# Designing a minibinder against MutT

The target was the DNA mismatch repair protein MutT from the Terrabacteria group, possibly a single domain of it.

Target sequence: MGYVEEIRHFIGKRPLLLPGAIVLVFDATQRILLQQRLDGSWGLPGGVMEPGESCEETARREVFEEAGLTLGALELVGVLSGEDQHVFCLNGDEVYSVTVAYATREFTGELVVDFTESLAMRFFAPDELPRTEMTRNARHVVDKYSEDATRM

Starting binder sequence: SFGQASNMTREDHEIFMAALAKIKALGDKRLYAKLMAALRDHDTGPLDAETHAKLHARLEDIARELQ

Modelled complex:
Amino acid sequence: MGYVEEIRHFIGKRPLLLPGAIVLVFDATQRILLQQRLDGSWGLPGGVMEPGESCEETARREVFEEAGLTLGALELVGVLSGEDQHVFCLNGDEVYSVTVAYATREFTGELVVDFTESLAMRFFAPDELPRTEMTRNARHVVDKYSEDATRM
Amino acid sequence: SFGQASNMTREDHEIFMAALAKIKALGDKRLYAKLMAALRDHDTGPLDAETHAKLHARLEDIARELQ
């Protein structure tokens, strides 16, 4: 029984505030790693924080589990929270997600996809992103990162 | 990871969960694909009243097919 499942046992159907992390991973040619979810949409790799983890540790663990990559330096892009993060999970859980988004241009390892959670993982050139098939959060983080870089 | 999570109304979530359970019990691959497509289209589109109404209508259609 995982932590979230255990907490749900005590709080019933009430919404859970659920922290996690996602990562923009860039390769040497500036392509962005996307994860194709089981419904076919493309998102950013990441996942739920475990007790005792920092947000950075969550980001590193989840990307390694999902993609087999060991991340280097992480840059904070932003935090997604609020009413737009009010979601229902497939297991029936009602949550308000608090998601810390990072970016990195440093990683080692070769892609090893965890097919229990993903149909595919692929690096996309920025001008070839499947934007109409990307999740809202993935588009938002990519756009925010681009906007921030342009202002510098 | 959380797996799949979607911004939908509580009513629509209840319809979705009931439909998913019946589809899995029947092993109906066509309806499973239809349900997943509804979710994907909703989660990749804008977050507004029109897309919520469209999801609701699609979920109700699937629920009727399961009766």
């Amino acid at each position: 029984m995982g932590y979230v499942e255990e907490i749900r046992h005590f709080i019933g159907k009430r919404p859970l505030l659920l922290p996690g992390a996602i990562v923009l991973v860039f390769d040497a040619t500036q392509r962005i790693l996307l994860q194709q979810r089981l419904d076919g949409s493309w998102g950013l790799p990441g996942g739920v924080m475990e007790p005792g983890e920092s947000c950075e540790e969550t980001a590193r663990r989840e990307v390694f589990e999902e993609a087999g990559l060991t991340l280097g330096a992480l840059e904070l892009v932003g935090v997604l929270s609020g009413e737009d993060q009010h979601v229902f999970c497939l297991n029936g859980d009602e949550v308000y997600s608090v998601t810390v988004a990072y970016a990195t241009r440093e990683f080692t390892g070769e892609l090893v996809v965890d097919f229990t959670e993903s149909l595919a993982m692929r690096f996309f050139a920025p001008d070839e992103l499947p934007r109409t098939e990307m999740t809202r959060n993935a588009r938002h983080v990519v756009d925010k990162y681009s906007e921030d870089a342009t202002r510098m | 990871s959380f797996g799949q999570a979607s911004n939908m109304t509580r009513e629509d979530h209840e319809i979705f969960m009931a439909a998913l359970a019946k589809i899995k019990a029947l092993g109906d691959k066509r309806l499973y694909a239809k349900l997943m497509a509804a979710l994907r289209d909703h989660d990749t589109g804008p977050l507004d009243a029109e897309t919520h109404a469209k999801l609701h209508a699609r979920l109700e259609d699937i629920a009727r097919e399961l009766q």

Every structure and outcome described here is a computed prediction, and no affinity was measured.

## Trial 1: p.Asn7Leu

Predicted affinity for the target was reduced after p.Asn7Leu. Asn7, in the binder's N-terminal loop, had formed a hydrogen bond to the backbone of target His86. Leucine lay against the same histidine but had no polar group to offer, and the added packing probably did not repay the lost bond. The starting binder remained the working design.

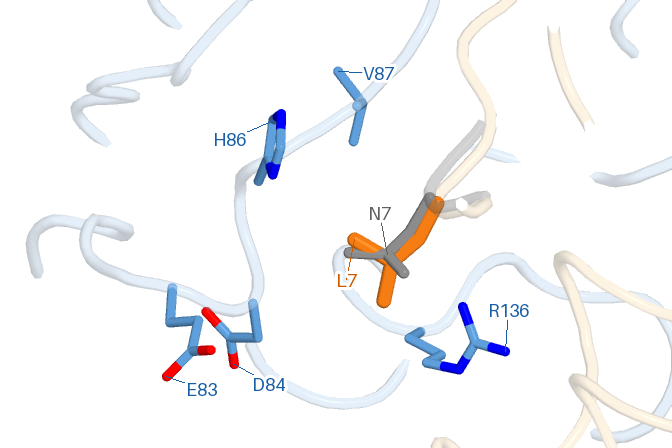
Position 7 is shown for p.Asn7Leu near target Asp84, His86 and Arg136, with the old side chain gray, the new one orange and target residues blue. Here and below, any dashes link polar atoms that lie close in one sampled model; only those that persist from model to model count as bonds in the text.

## Trial 2: p.Gln4Leu

The binder carrying p.Gln4Leu was predicted to outperform the working design. In the same loop, Gln4 had hydrogen-bonded to target Asp39 and rested against Asp39 and Leu90. Leucine gave up the side-chain bond, kept the backbone bond to Leu90 and extended the packing to target Arg37 and Leu38. This site apparently rewarded nonpolar surface despite its charged residues, whose carbon atoms can also support packing. The change was carried forward.

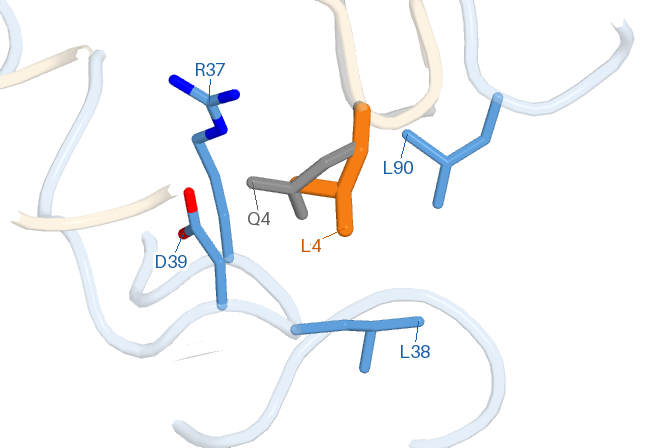
The p.Gln4Leu change is shown with target Arg37, Leu38, Asp39 and Leu90.

## Trial 3: p.Asp43Asn

In the p.Asp43Asn variant, predicted recognition of the target was better. Asp43, in the binder's second helix, had formed a salt bridge with target Arg37 but also lay near the negative charge of target Asp39. Asparagine, similar in size but neutral, hydrogen-bonded to Asp39 instead. Turning a repulsion into a bond seems to have outweighed the loss of both the salt bridge and a backbone bond to target Arg136. The change joined Leu4 in the working design.

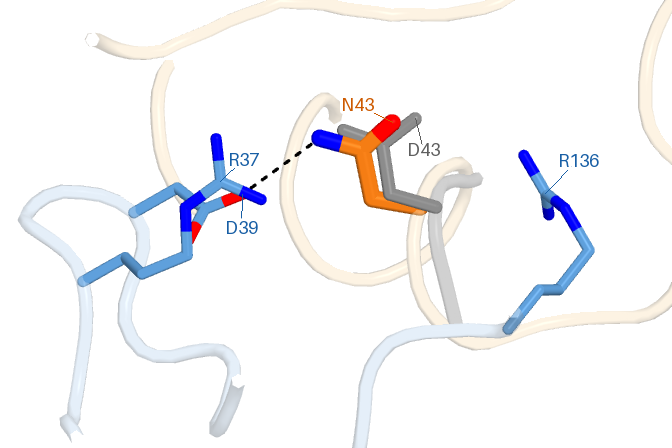
The p.Asp43Asn change is shown with target Arg37, Asp39 and Arg136.

## Trial 4: p.Met8Leu

Modelled binding improved with p.Met8Leu. Met8, late in the binder's N-terminal loop, had only grazed target Phe88, whereas leucine settled against it. A branched, less flexible side chain may have suited the aromatic ring better. The loop's backbone bonds also rearranged, with binder Gly3 taking over from Leu4 as the partner of target Leu90, so the gain may not have been purely local. Leu8 was retained in the working design.

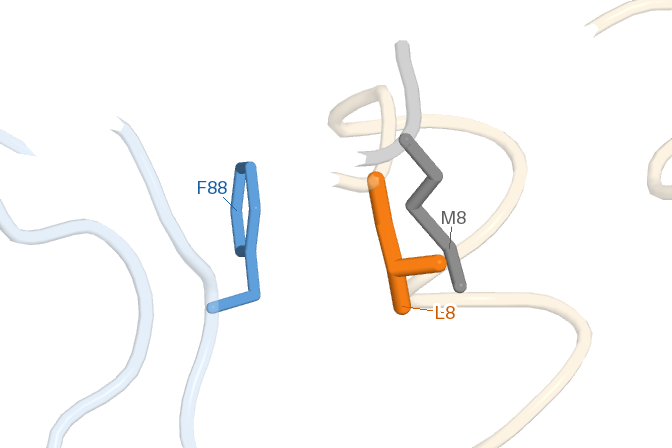
The p.Met8Leu change is shown beside target Phe88.

## Trial 5: p.Leu39Met

Bearing p.Leu39Met, the binder was predicted to bind less strongly. Leu39, in its second helix, had packed against target Asp39, and methionine made only marginal contact there. Binder Leu4 also lost its contact with target Leu38. The branched leucine probably filled this part of the interface more effectively, and it was kept.

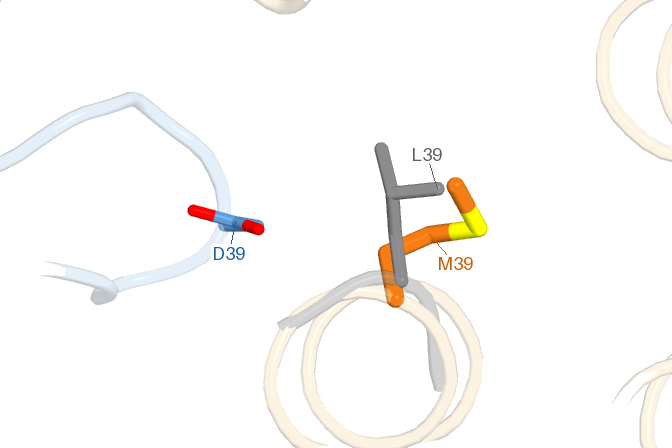
The binder's p.Leu39Met change is shown beside target Asp39.

## Trial 6: p.Leu4Tyr

When p.Leu4Tyr was made, the binder was expected to bind far worse. Tyrosine left the leucine's packing partners Arg37, Leu38 and Asp39 on the target and lay against Phe88, Cys89 and Leu90. New backbone bonds formed, but binder Ser1 lost its bond to target Glu62, and binder Phe2 lost contact with target Ile22 and Gly46. The ring was probably too bulky for the site and displaced the loop. The change was discarded.

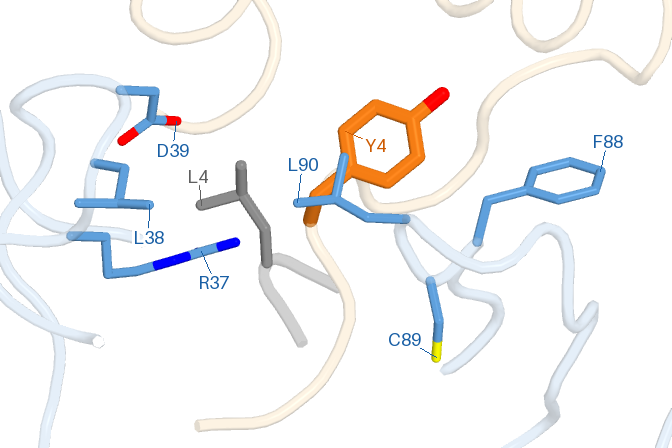
The p.Leu4Tyr change is shown with target Arg37 to Asp39 and Phe88 to Leu90.

## Trial 7: p.Asn7Tyr

Computed affinity was greatly reduced after p.Asn7Tyr. In the working design, binder Asn7 hydrogen-bonded to target Arg136 and to the backbones of Asp84 and His86. Tyrosine kept only the Asp84 bond, although it packed along target Asp84 to Val87 and against Arg136. Together with the leucine result, this suggested that a small amide's hydrogen bonds mattered more here than contact area. Asn7 stayed.

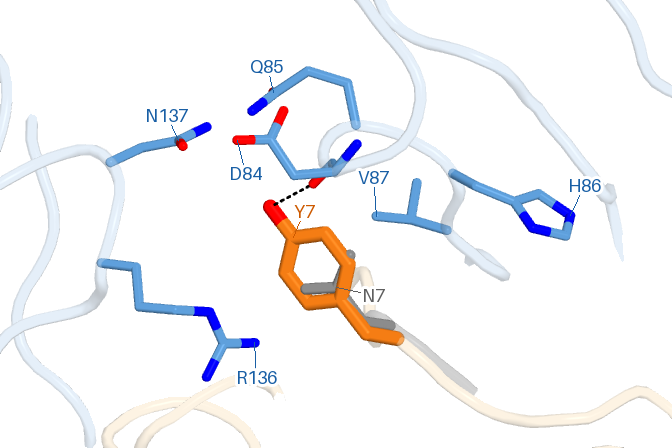
The p.Asn7Tyr change is shown with target Asp84 to Val87 and Arg136.

## Trial 8: p.Thr44Glu

The binder carrying p.Thr44Glu fell far short of the working design in predicted binding. Thr44, in its second helix, had packed against target Ser41, Glu133 and Met134. Glutamate preserved the backbone bond to target Arg139 but lost the Met134 contact. It also brought an acidic group to a position touching Glu133, which may have added an electrostatic cost. The change was not adopted.

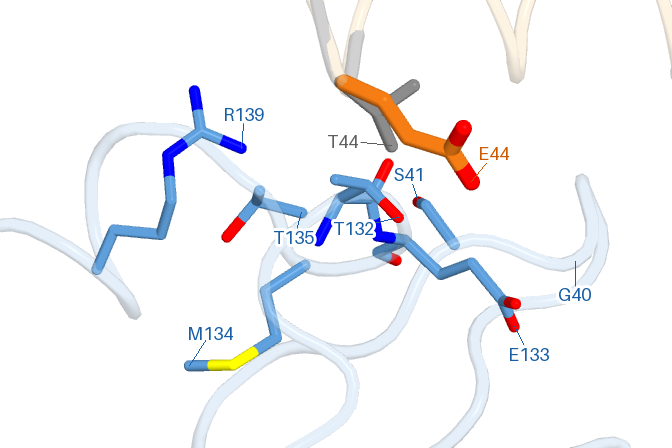
The p.Thr44Glu change is shown with target Ser41, Glu133, Met134 and Arg139.

## Trial 9: p.Leu4Gly

In the p.Leu4Gly variant, modelled recognition was much poorer. Without a side chain, binder position 4 lost its packing against target Arg37, Leu38, Asp39 and Leu90, and the backbone bond from binder Gly3 to Leu90 disappeared. Consecutive glycines may also have made the loop more flexible and costlier to order on binding. The working design kept Leu4.

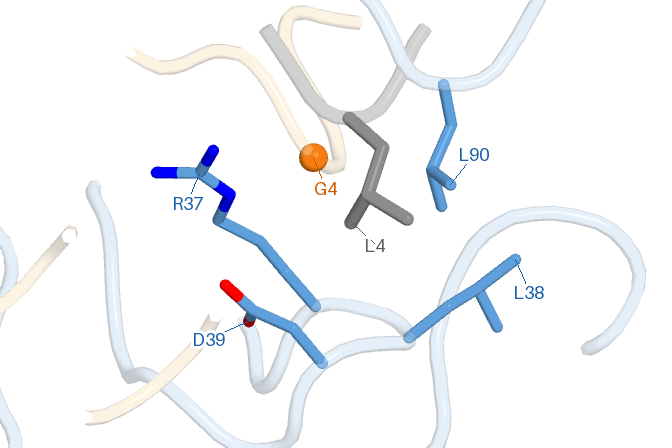
The p.Leu4Gly change is shown with target Arg37, Leu38, Asp39 and Leu90.

## Trial 10: p.Leu4Gln

Predicted binding worsened with p.Leu4Gln, which restored the starting residue. Glutamine hydrogen-bonded to target Asp39 and to the backbones of Leu38 and Asp39, but no longer packed against Arg37 or Leu38. Polar groups must shed water to form such bonds, so their net benefit can be small. The variants at binder position 4 together pointed to a preference for a medium-sized hydrophobic side chain, and leucine remained.

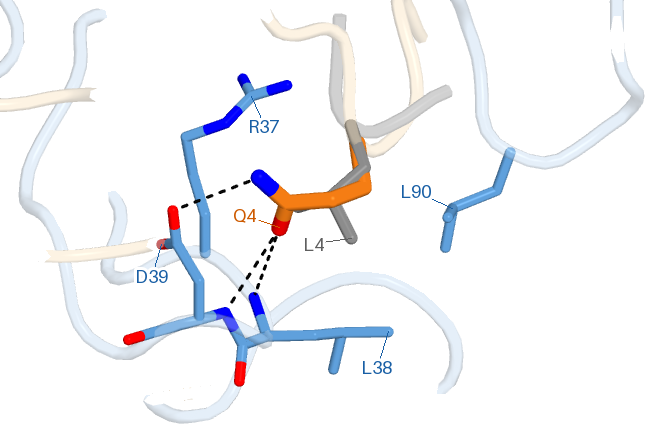
The p.Leu4Gln change is shown with target Arg37, Leu38, Asp39 and Leu90.

## Trial 11: p.Arg10His

Bearing p.Arg10His, the binder was expected to hold the target less strongly. Arg10, in its first helix, had formed salt bridges with target Asp93 and Glu94, packed against Lys13 and Phe88, and bonded to the Lys13 backbone. Histidine retained only the Phe88 contact and a hydrogen bond to Glu94. Shorter and usually uncharged, it was probably a poor partner for the acidic pair. The change was set aside.

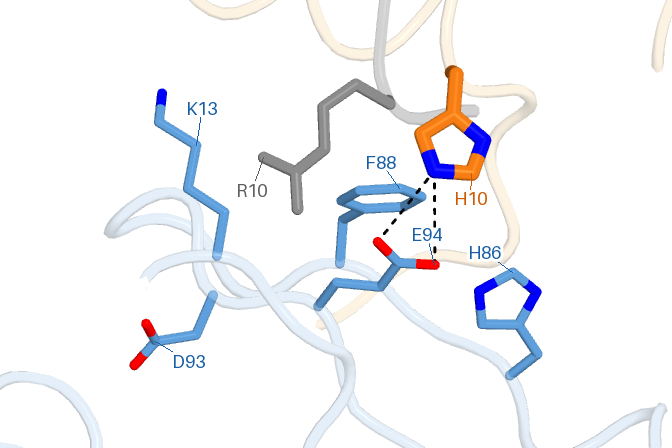
The p.Arg10His change is shown with target Lys13, Phe88, Asp93 and Glu94.

## Trial 12: p.Leu47Lys

With p.Leu47Lys in place, the binder was predicted to bind worse. Leu47, in the loop after its second helix, had rested against target Arg136. Lysine kept that contact and added a salt bridge to target Asp84, but binder Asn7 lost its bonds to both residues. The new charge may have disturbed that network, and it also lay near the positive Arg136. Leu47 was kept.

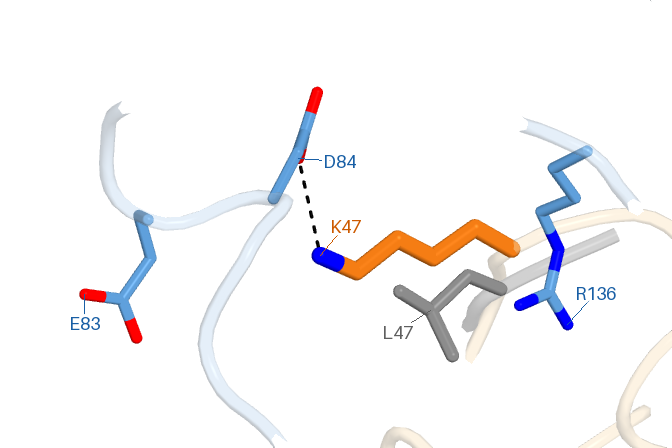
The p.Leu47Lys change is shown with target Glu83, Asp84 and Arg136.

## Trial 13: p.Arg40Gln

Predicted affinity dropped sharply after p.Arg40Gln. Like Arg40 before it, glutamine packed from the binder's second helix against target Asp39, Gly40 and Ser41, and it even added a hydrogen bond to the Gly40 backbone. These contacts did not explain the drop. Removing a positive charge near an acidic target residue may have contributed, although Arg40 had formed no salt bridge with the target. The working design was left unaltered.

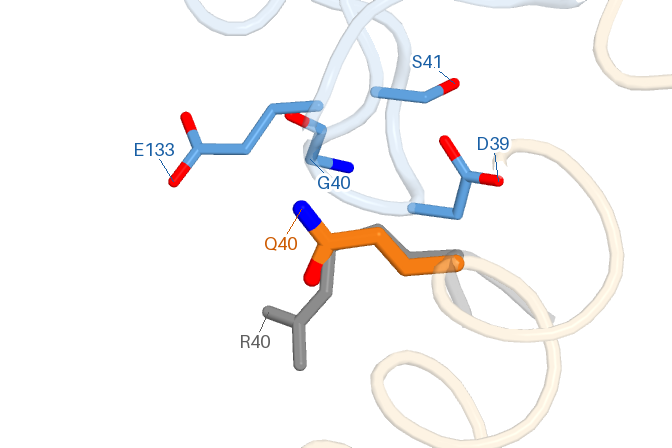
The p.Arg40Gln change is shown with target Asp39, Gly40, Ser41 and Glu133.

## Trial 14: p.Ala5Leu

The binder carrying p.Ala5Leu was predicted to underperform the working design by a wide margin. Leucine kept alanine's backbone bond to target Arg37 and its contact with Val87, and also reached Cys89. Earlier in the loop, however, binder Ser1 and Gly3 lost their backbone bonds to target Gly46 and Leu90, respectively. The larger side chain may have nudged the loop out of position. Ala5 was retained.

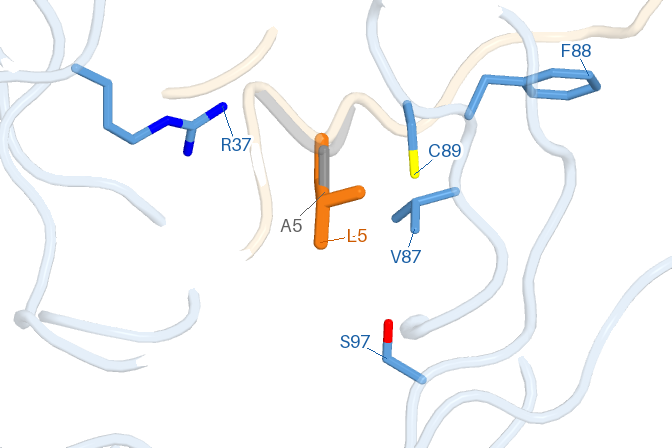
The p.Ala5Leu change is shown with target Arg37, Val87 and Cys89.

## Trial 15: p.Ser1Asn

In the p.Ser1Asn variant, computed recognition was poorer. The binder's terminal serine had hydrogen-bonded to target Glu117 and, through its backbone, to Gly46, Glu62 and Glu66. Asparagine lost these bonds and merely brushed Glu117, while binder Phe2 left target Ile22, Gly46 and Gly47. Serine's small size probably let the chain's normally positive amino terminus nestle among the glutamates. The change was dropped.

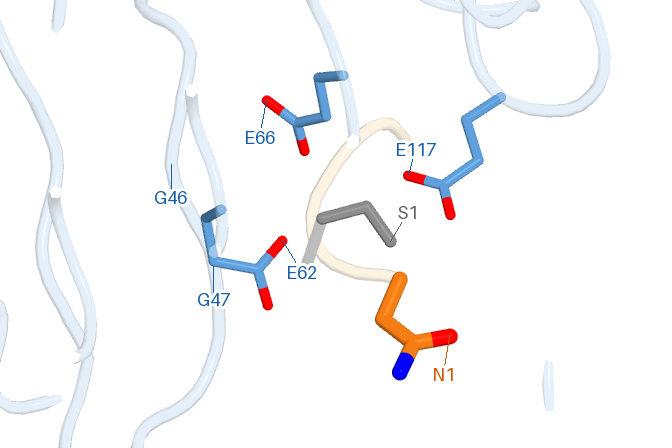
The p.Ser1Asn change is shown with target Gly46, Glu62, Glu66 and Glu117.

## Trial 16: p.Arg10Leu

Modelled binding worsened with p.Arg10Leu. Leucine still touched target Phe88 but could not form salt bridges with Asp93 or Glu94. As with histidine, binder Glu14 also lost its salt bridge to target Lys13. Both replacements removed arginine's like-charge encounter with Lys13 and still fared worse, suggesting that its favorable contacts outweighed that repulsion. Arg10 remained.

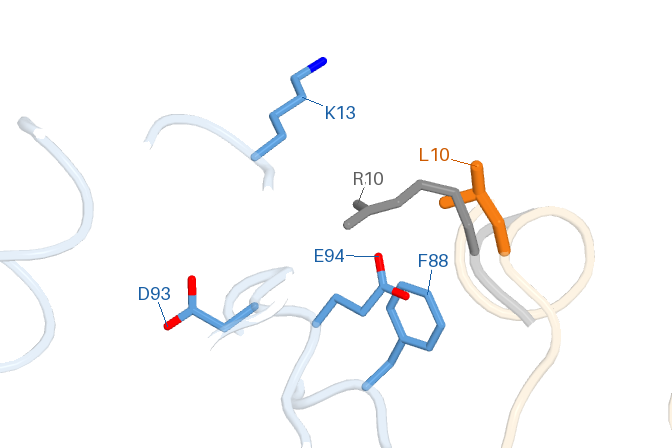
The p.Arg10Leu change is shown with target Lys13, Phe88, Asp93 and Glu94.

## Trial 17: p.Met36Phe

Bearing p.Met36Phe, the binder had a lower predicted affinity. Both methionine and phenylalanine packed from its second helix against target Asp39, so the local contacts offered no clear explanation. Farther away, binder Leu8 lost contact with target Phe88, which might reflect a shift to accommodate the rigid ring. The change was not carried forward.

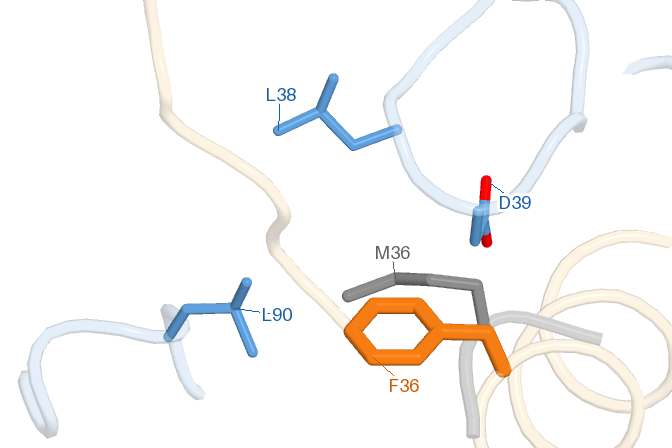
The p.Met36Phe change is shown with target Leu38, Asp39 and Leu90.

## The resulting design

The best design was the one reached in trial 4, combining p.Gln4Leu, p.Met8Leu and p.Asp43Asn. It was predicted to bind far better than the starting binder, and its interface was modelled with confidence.

Final binder sequence: SFGLASNLTREDHEIFMAALAKIKALGDKRLYAKLMAALRDHNTGPLDAETHAKLHARLEDIARELQ

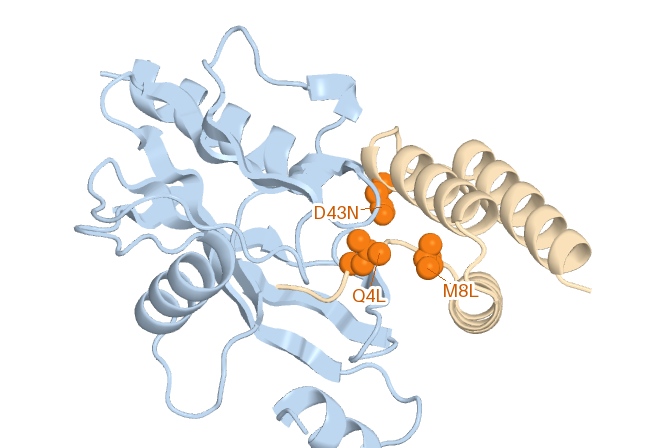
The final complex is shown with the target pale blue, the binder pale orange and the side chains that differ from the start as orange spheres.

## What the predictions favored for this target

The predictions favored a closely fitted N-terminal loop with side chains matched in size to their sites. On the binder, this meant a small Ser1 among target Glu62, Glu66 and Glu117, a hydrophobic Leu4 between target Arg37 to Asp39 and Leu90, and a small Ala5 against target Val87. Binder Asn7 supplied an amide for target Asp84, His86 and Arg136, and binder Leu8 covered target Phe88.

In the binder's helices, they favored a long, positive Arg10 facing target Asp93 and Glu94. Around target Asp39, the preferred binder residues were the nonpolar Met36 and Leu39, the positive Arg40 and a neutral hydrogen-bond donor, Asn43. A compact, uncharged Thr44 suited target Glu133 and Met134, and a nonpolar Leu47 suited target Arg136.

The models argued against acidic side chains beside target Asp39 or Glu133, aromatic rings at binder positions 4, 7 and 36, added bulk at positions 1 and 5, glycine at position 4, and replacing either Arg10 or Arg40. A new hydrogen bond, salt bridge or patch of packing was often not enough to improve predicted binding when existing contacts were lost along with it.